# Antibody recognition of AlpA

The target is the putative DNA-binding transcriptional regulator AlpA from Alteromonadales: MNHTEHHIPAIQLATQDLQIIRKPQALKMLGISKSNFHIKINEGLLPAGINLGANSVGYFKHELTAVIIAMATSKTQEEIKNLVKGLLEQRHNLLG

The starting antibody Fv, with heavy (HC) and light (LC) chains each numbered sequentially: VH: QITLKESGPTLVKPTQTLTLTCTFSGFSLDNPKIGVSWIRQPPGKALEWLASIFSMNLIFYNPSLKSRLTVTKDTSKNQVVLTMTNMDPVDTATYYCARANVLSLDYWGQGTLVTVSS VL: DIQMTQSPSSLSTSVGDRVTITCRASQDIRNKLAWYQQKPGKAPKLLIYDASKLQSGVASRFSGSGSGTDFTFTISSLQPEDVATYFCQQTYSFPSTFGQGTKLEIK

A model of the two together, with the target as the first chain:
Amino acid sequence: MNHTEHHIPAIQLATQDLQIIRKPQALKMLGISKSNFHIKINEGLLPAGINLGANSVGYFKHELTAVIIAMATSKTQEEIKNLVKGLLEQRHNLLG
Amino acid sequence: QITLKESGPTLVKPTQTLTLTCTFSGFSLDNPKIGVSWIRQPPGKALEWLASIFSMNLIFYNPSLKSRLTVTKDTSKNQVVLTMTNMDPVDTATYYCARANVLSLDYWGQGTLVTVSS
Amino acid sequence: DIQMTQSPSSLSTSVGDRVTITCRASQDIRNKLAWYQQKPGKAPKLLIYDASKLQSGVASRFSGSGSGTDFTFTISSLQPEDVATYFCQQTYSFPSTFGQGTKLEIK
Repeated sequence: MNHTEHHIPAIQLATQDLQIIRKPQALKMLGISKSNFHIKINEGLLPAGINLGANSVGYFKHELTAVIIAMATSKTQEEIKNLVKGLLEQRHNLLG
Repeated sequence: QITLKESGPTLVKPTQTLTLTCTFSGFSLDNPKIGVSWIRQPPGKALEWLASIFSMNLIFYNPSLKSRLTVTKDTSKNQVVLTMTNMDPVDTATYYCARANVLSLDYWGQGTLVTVSS
Repeated sequence: DIQMTQSPSSLSTSVGDRVTITCRASQDIRNKLAWYQQKPGKAPKLLIYDASKLQSGVASRFSGSGSGTDFTFTISSLQPEDVATYFCQQTYSFPSTFGQGTKLEIK
């Protein structure tokens, strides 16, 4: 087994706790600037937002939390990119 | 003052479901890096991490036990609940809950010994 | 999963002696290693986190060093109250894993 299997952590969510937040709250949660936030999304280091319609974009709070934990455990950029890929794949299962 | 305490049955028969409650005080799960972890220790053996729950019900499970474990929380009661199905005598252990700073465990409950026998 | 190999499995020394315990990870865990003390019948107590940082309220005779795969825990001068089992934990990756422990006794 490849022990760098970071994109398939044993993550599970309670269905009632799927929260979508807007950019200002996401920036506060991450403690970063607006420009840094967009750079990280473009680099695959943060999960891209979800379209809420009418030019509105939201972010899953649990996905941002998972990235914060990865950064706090000193994961490399490549490990974080792979985590983000896994989170985006997992969305299809959560959204149905 | 940070405290955690495990509560639940101390004797369980094989195949039954174990439910343990961790009641904590002195902290909240608002900080994304702070969580509650469940750990067990069979008598005389190494500690085994079972699961951690963080803010927004982000939960990590030990993959070797994932099909048997469920963790939930009730923030209004400062409680985290561990459910473990299909108990077997090899699951006999002291079960702990602990405050996690990501994965390091800085405050522990006293633990509860759960014996699984006929 | 990351395996943690701890040595020695037991150690018997005298009060005032320097104690050294090692922990080896099966892959690079950076500095994400914690050390715990556990006395019989008690919950573990965190002593060291991030390989070398002393937890608040822990005596200064305890220290840790290392990074990558090789880590060392040291008691500079053993005291009678230090009789316990000591173990490491990698705090880098889920699932978190622990060493098997080192039982420390006084001669």

Every structure and binding outcome here comes from computation, not measurement.

## Round 1

HC Met56Gln, LC Gln27Tyr and LC Tyr92Thr are made together. Met56 rests on target Lys61, Gln27 has no lasting contact, and Tyr92 packs against target Thr73 and Lys75 while hydrogen-bonding to Glu79. The predicted effect is negative, so the start remains the baseline. No reliable pose emerges, though threonine is probably too short to replace the tyrosine.

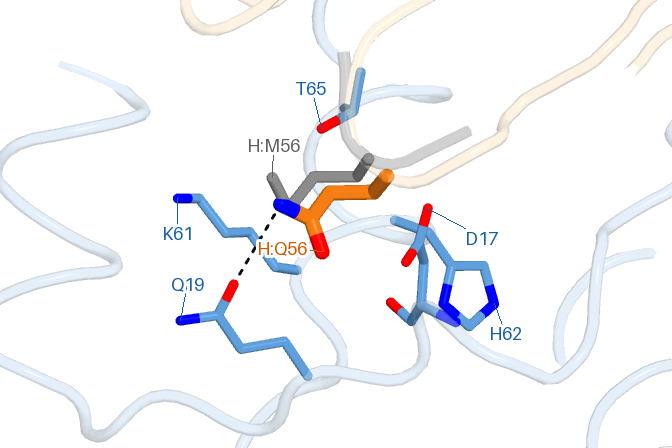
HC Met56Gln (old side chain gray, new orange) near target Lys61, His62 and Thr65 (blue). Each close-up shows one of several predicted models, with close polar atoms joined by dashes; only those that persist from model to model count as bonds in the text.

## Round 2

HC Phe54Tyr and HC Met56His alter residues lying against target Ile69 and Lys61, respectively. This variant is expected to be a much stronger binder and becomes the baseline. Both contacts persist. Elsewhere, HC Val102 gains target Ala72, LC Arg30 bonds to the target Ser74 backbone, and HC Phe60 leaves Ile69. Polar rings may suit these sites, but the contacts scarcely explain so large a gain.

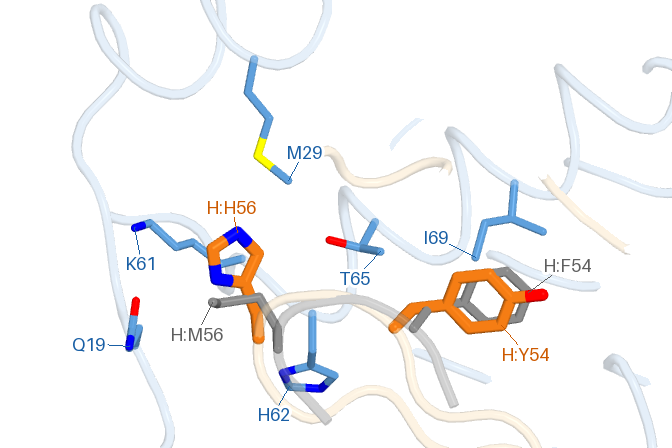
HC Phe54Tyr and Met56His beside target Lys61 and Ile69.

## Round 3

HC Leu103Phe accompanies LC Lys32Ser and LC Ser93Leu. Lys32 hydrogen-bonds to the target Ala72 backbone and lies along Thr73; the other two only graze AlpA. The trio is predicted to destabilize the complex severely, leaving no dependable pose. Serine plausibly lacks lysine's reach.

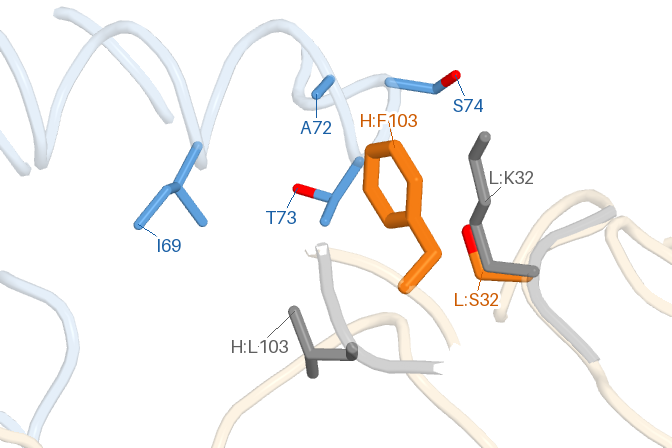
LC Lys32Ser and HC Leu103Phe, overlaid on the baseline pose, with target Ile69, Ala72 and Thr73.

## Round 4

The substitutions are HC Asn57Tyr, LC Arg30Tyr and LC Ser93Leu. Asn57 brushes target Ala14 and Asp17, Arg30 bonds to the target Ser74 backbone, and Ser93 skims Lys75. The predicted effect is strongly negative. With the pose unresolved, crowding by the new rings is only a possibility.

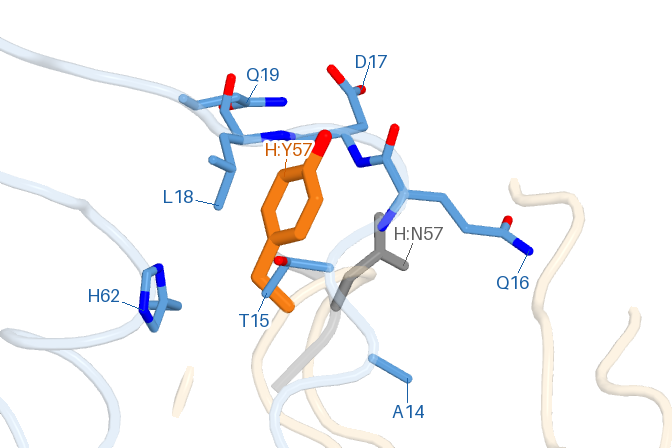
HC Asn57Tyr, overlaid on the baseline pose, near target Ala14 and Asp17.

## Round 5

HC Leu58Trp and HC Val102Asn change two aliphatic contacts: Leu58 nestles among target Ile11, Thr65 and Ala66, and Val102 meets Ala72. A far weaker binder is expected, and its placement is uncertain. Tryptophan may overfill its site, while asparagine may match a methyl surface poorly.

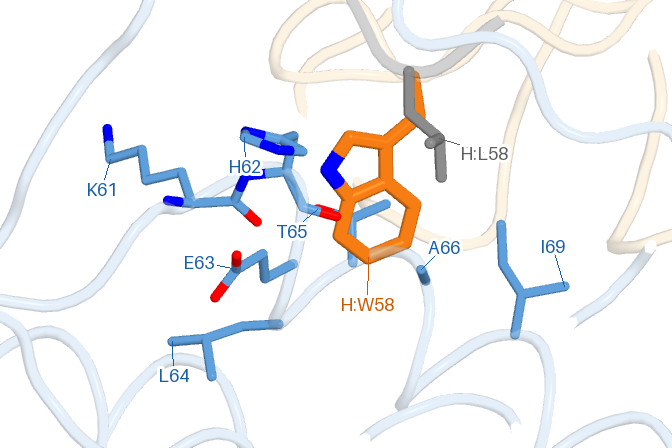
HC Leu58Trp, overlaid on the baseline pose, with target His62, Thr65 and Ala66.

## Round 6

HC Phe60Met and LC Phe94Leu remove two rings touching target Ile8, the first also touching Ile11. Predicted stability is essentially unchanged, and the baseline stays. Both new residues reach Ile11, and Met60 adds target Leu13, but HC Ile59 loses its backbone bond to target Gln12. Gains and losses may cancel.

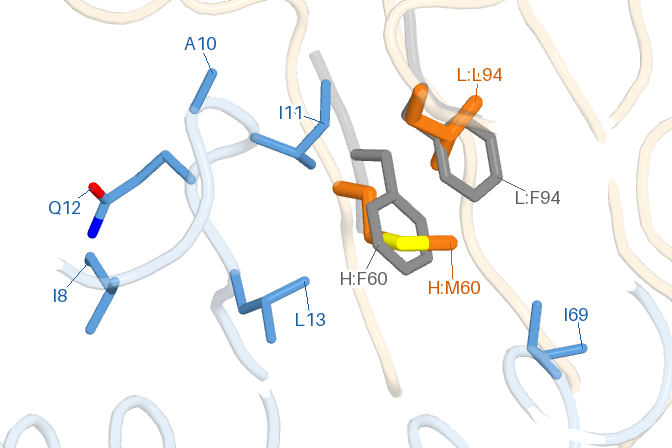
HC Phe60Met and LC Phe94Leu among target Ile8, Ile11 and Leu13.

## Round 7

HC Tyr61Leu is paired with LC Arg30Leu. Tyr61 shares a backbone hydrogen bond with target Ala10 and covers Gln12, while Arg30 bonds to target Ser74. The pair is predicted to destabilize the complex greatly. Leu61 keeps both contacts, but Leu30 merely grazes Ser74. Losing arginine's donor or tyrosine's broad face could be responsible.

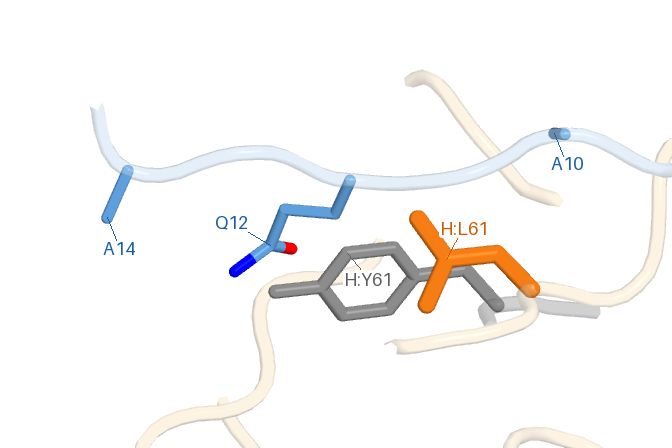
HC Tyr61Leu beside target Ala10 and Gln12.

## Round 8

LC Lys32Asn and LC Tyr92Phe replace the side chains that hydrogen-bond to target Ala72 and Glu79. The variant is expected to be a weaker binder. Asn32 bonds to the target Thr73 backbone instead, and Phe92 holds Lys75 but loses Thr73 and Glu79. The shorter reach or the missing hydroxyl may matter.

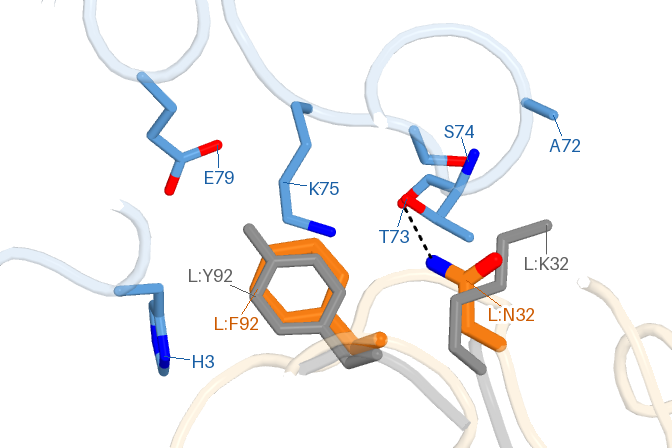
LC Lys32Asn and Tyr92Phe with target Thr73, Lys75 and Glu79.

## Round 9

This round combines HC Lys33Met, HC Val102Ile and LC Ser93Gln. Lys33 leans on target Ile68 and Ala72, Val102 shares Ala72, and Ser93 skims Lys75. The predicted effect is negative. Ile102 keeps its contact and Gln93 stays peripheral, but Met33 hardly engages and LC Arg30 loses its Ser74 bond, suggesting a looser fit around the helix end.

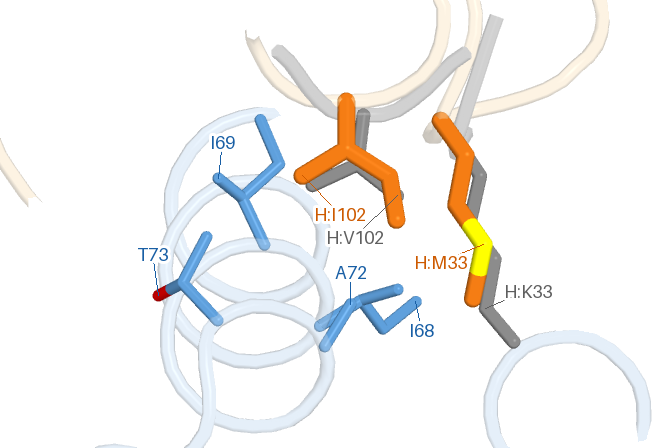
HC Lys33Met and Val102Ile near target Ile68 and Ala72.

## Round 10

HC Pro32Leu and LC Tyr92His replace a proline seated on target Thr65 and Ile68 and the tyrosine spanning Thr73, Lys75 and Glu79. Much weaker binding is expected. No trustworthy pose results; leucine might reshape the loop, or histidine might fall short of Glu79.

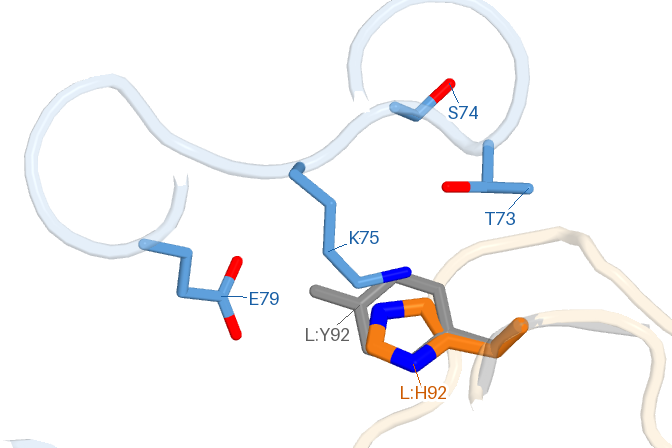
LC Tyr92His, overlaid on the baseline pose, with target Lys75 and Glu79.

## Round 11

HC Phe60Asn and LC Arg30His alter the ring against target Ile8 and Ile11 and the donor to Ser74. The predicted effect is sharply negative, with no settled pose. A small polar amide probably suits the isoleucines less than phenylalanine or methionine does, although His30 may contribute.

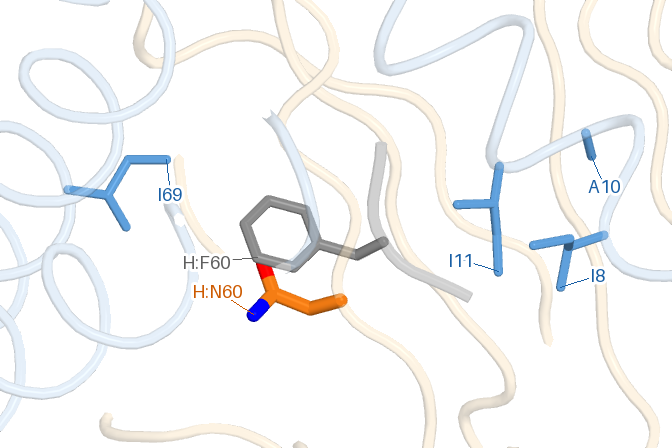
HC Phe60Asn near target Ile8 and Ile11.

## Round 12

The LC receives Lys32Arg, Ser93Glu and Pro95Met. Lys32 holds target Ala72 and Thr73, Ser93 brushes Lys75, and Pro95 has no consistent partner. Together they are predicted to destabilize the complex heavily. The geometry is too uncertain to explain this, though proline may support the loop's shape.

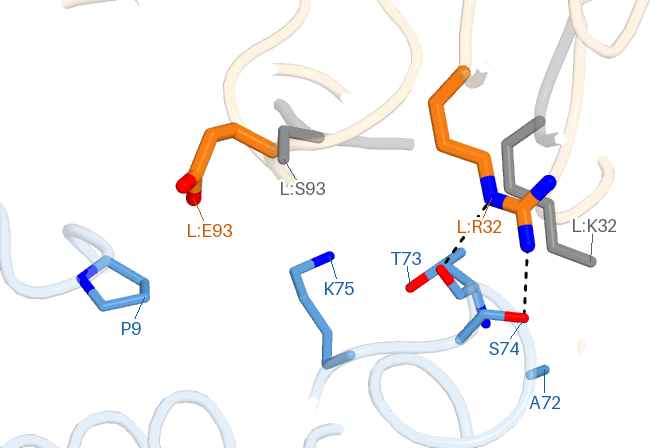
LC Lys32Arg and Ser93Glu near target Ala72, Thr73 and Lys75.

## Round 13

HC Asn57Ile and HC Phe60Tyr change a residue grazing target Ala14 and Asp17 and the ring on Ile8 and Ile11. The pair is predicted to stabilize the complex and enters the baseline. The pose shifts: Ile57 pairs backbones with Ala14 and contacts target Gln19 and His62, while Tyr60 covers Pro9 and Ile11. HC Ser55 gains target Thr65, and LC Phe94 gains Ile69. The added packing may outweigh lost contacts with target Lys61, Ser74 and Glu79.

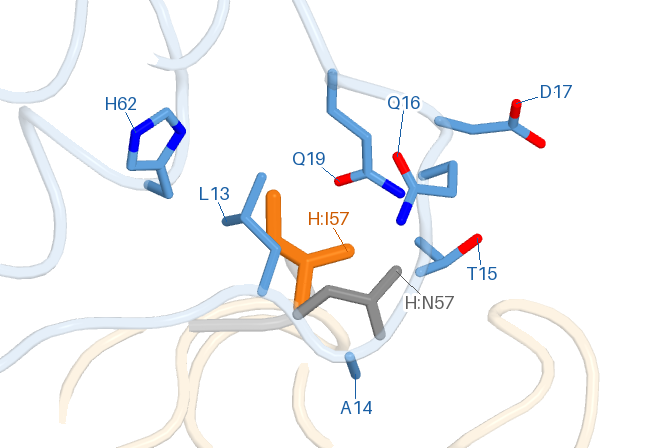
HC Asn57Ile with target Ala14, Gln19 and His62.

## Round 14

HC Ser55Asp and LC Lys32Arg modify the hydrogen-bond partners of target Thr65 and Ala72. The result is expected to be a far weaker binder. Yet both bonds survive, Asp55 adds a salt bridge to target Lys61, and Arg32 bonds to Ser74. The cost of desolvating charge may exceed these gains, and HC Leu58 also loses target His62.

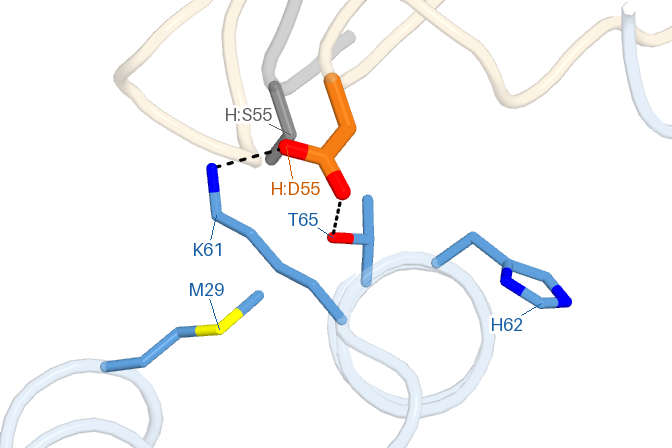
HC Ser55Asp beside target Lys61 and Thr65.

## Round 15

HC His56Gly comes with LC Tyr92Arg. His56 now only skims target Ala14, while Tyr92 rests on Thr73 and Lys75. The predicted effect is about neutral, leaving the baseline in place. Gly56 remains marginal. Arg92 bonds to the target Ser74 backbone and forms a salt bridge with Glu79, gains perhaps offset by repulsion from Lys75.

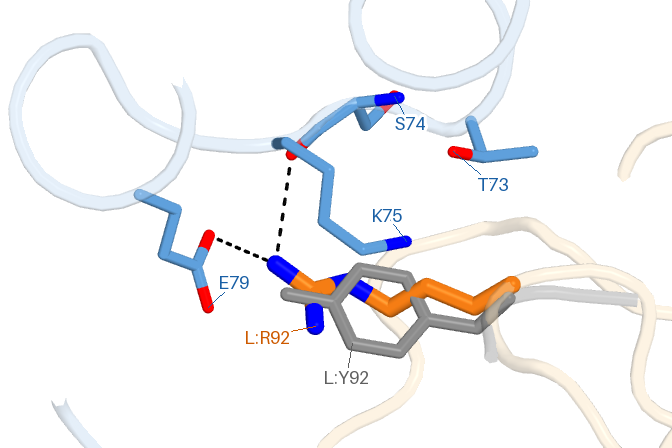
LC Tyr92Arg with target Ser74, Lys75 and Glu79.

## Round 16

HC His56Gly is now joined by HC Ile57Asn and LC Phe94Tyr. His56 grazes target Ala14, Ile57 engages Ala14, Gln19 and His62, and Phe94 touches Ile69. The predicted effect is positive, and all three are carried forward. Asn57 meets target Gln16 and bonds to the Asp17 backbone, Gly56 touches little, and Tyr94 has no persistent contact. LC Tyr92 regains Glu79. Glycine's flexibility may help position Asn57, but no single substitution can take the credit.

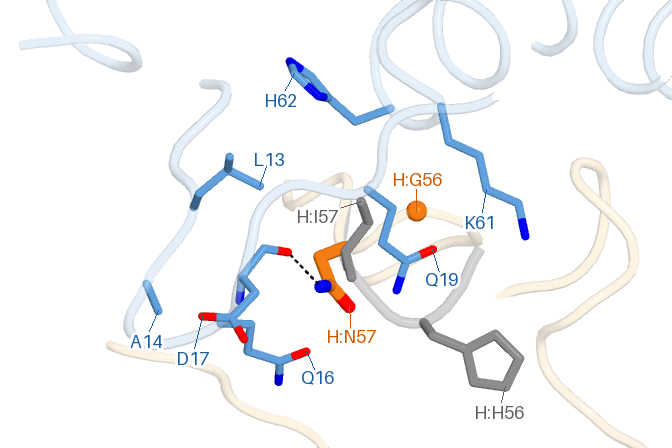
HC His56Gly and Ile57Asn near target Gln16, Asp17 and His62.

## Round 17

HC Gly56Gln and HC Ile59Asn replace a glycine skirting target Gln19, Lys61 and His62 and an isoleucine that pairs backbones with Gln12 and covers Ala14. They are predicted to destabilize the complex strongly. Gln56 reaches Lys61, but Asn59 loses both interactions, and contacts with target Gln16 weaken. The strand pairing probably loosens.

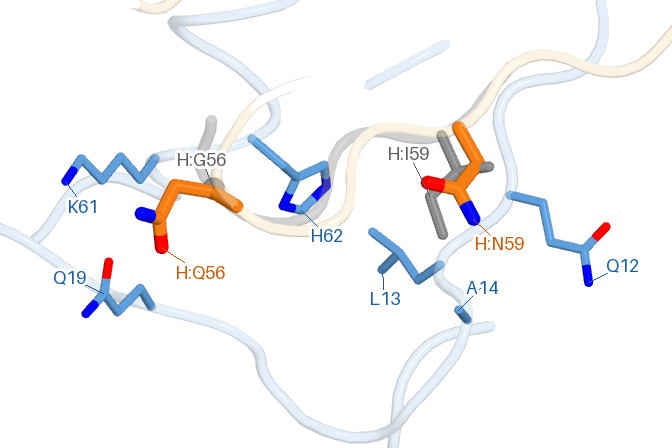
HC Gly56Gln and Ile59Asn with target Gln12, Ala14 and Lys61.

## What AlpA asks of a binder

The best design comes from round 16 and is predicted to bind far more strongly than the start. It differs by HC Phe54Tyr, Met56Gly and Phe60Tyr and LC Phe94Tyr: VH: QITLKESGPTLVKPTQTLTLTCTFSGFSLDNPKIGVSWIRQPPGKALEWLASIYSGNLIYYNPSLKSRLTVTKDTSKNQVVLTMTNMDPVDTATYYCARANVLSLDYWGQGTLVTVSS VL: DIQMTQSPSSLSTSVGDRVTITCRASQDIRNKLAWYQQKPGKAPKLLIYDASKLQSGVASRFSGSGSGTDFTFTISSLQPEDVATYFCQQTYSYPSTFGQGTKLEIK

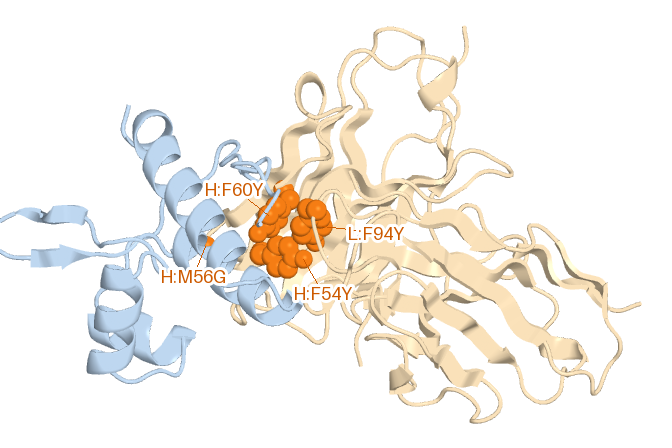
The final complex, with the target pale blue, the binder pale orange and side chains differing from the start as orange spheres.

The predictions favor a second HC binding loop that pairs with the target's N-terminal stretch, through backbone bonds from HC Ile59 and Tyr61 to target Gln12 and Ala10. They favor a medium aliphatic side chain at HC 58, an aromatic or otherwise hydrophobic one at HC 60 over target Ile11, and tyrosine at HC 54 against Ile69. Glycine at HC 56 works well in the models alongside Asn57.

Along the target helix, the preferred designs keep HC Pro32, Lys33 and Val102 against Ile68 and Ala72. At its end they keep LC Arg30 by target Ser74, LC Lys32 donating to the Ala72 backbone, and a long donor at LC 92 that can reach Glu79, with arginine apparently tolerated in place of tyrosine.

The predictions disfavor variants with bulky rings at HC 57 or 58, asparagine at HC 59, 60 or 102, aspartate at HC 55, or replacements of LC Arg30 or Lys32. Because every round combines substitutions, these preferences remain inferences.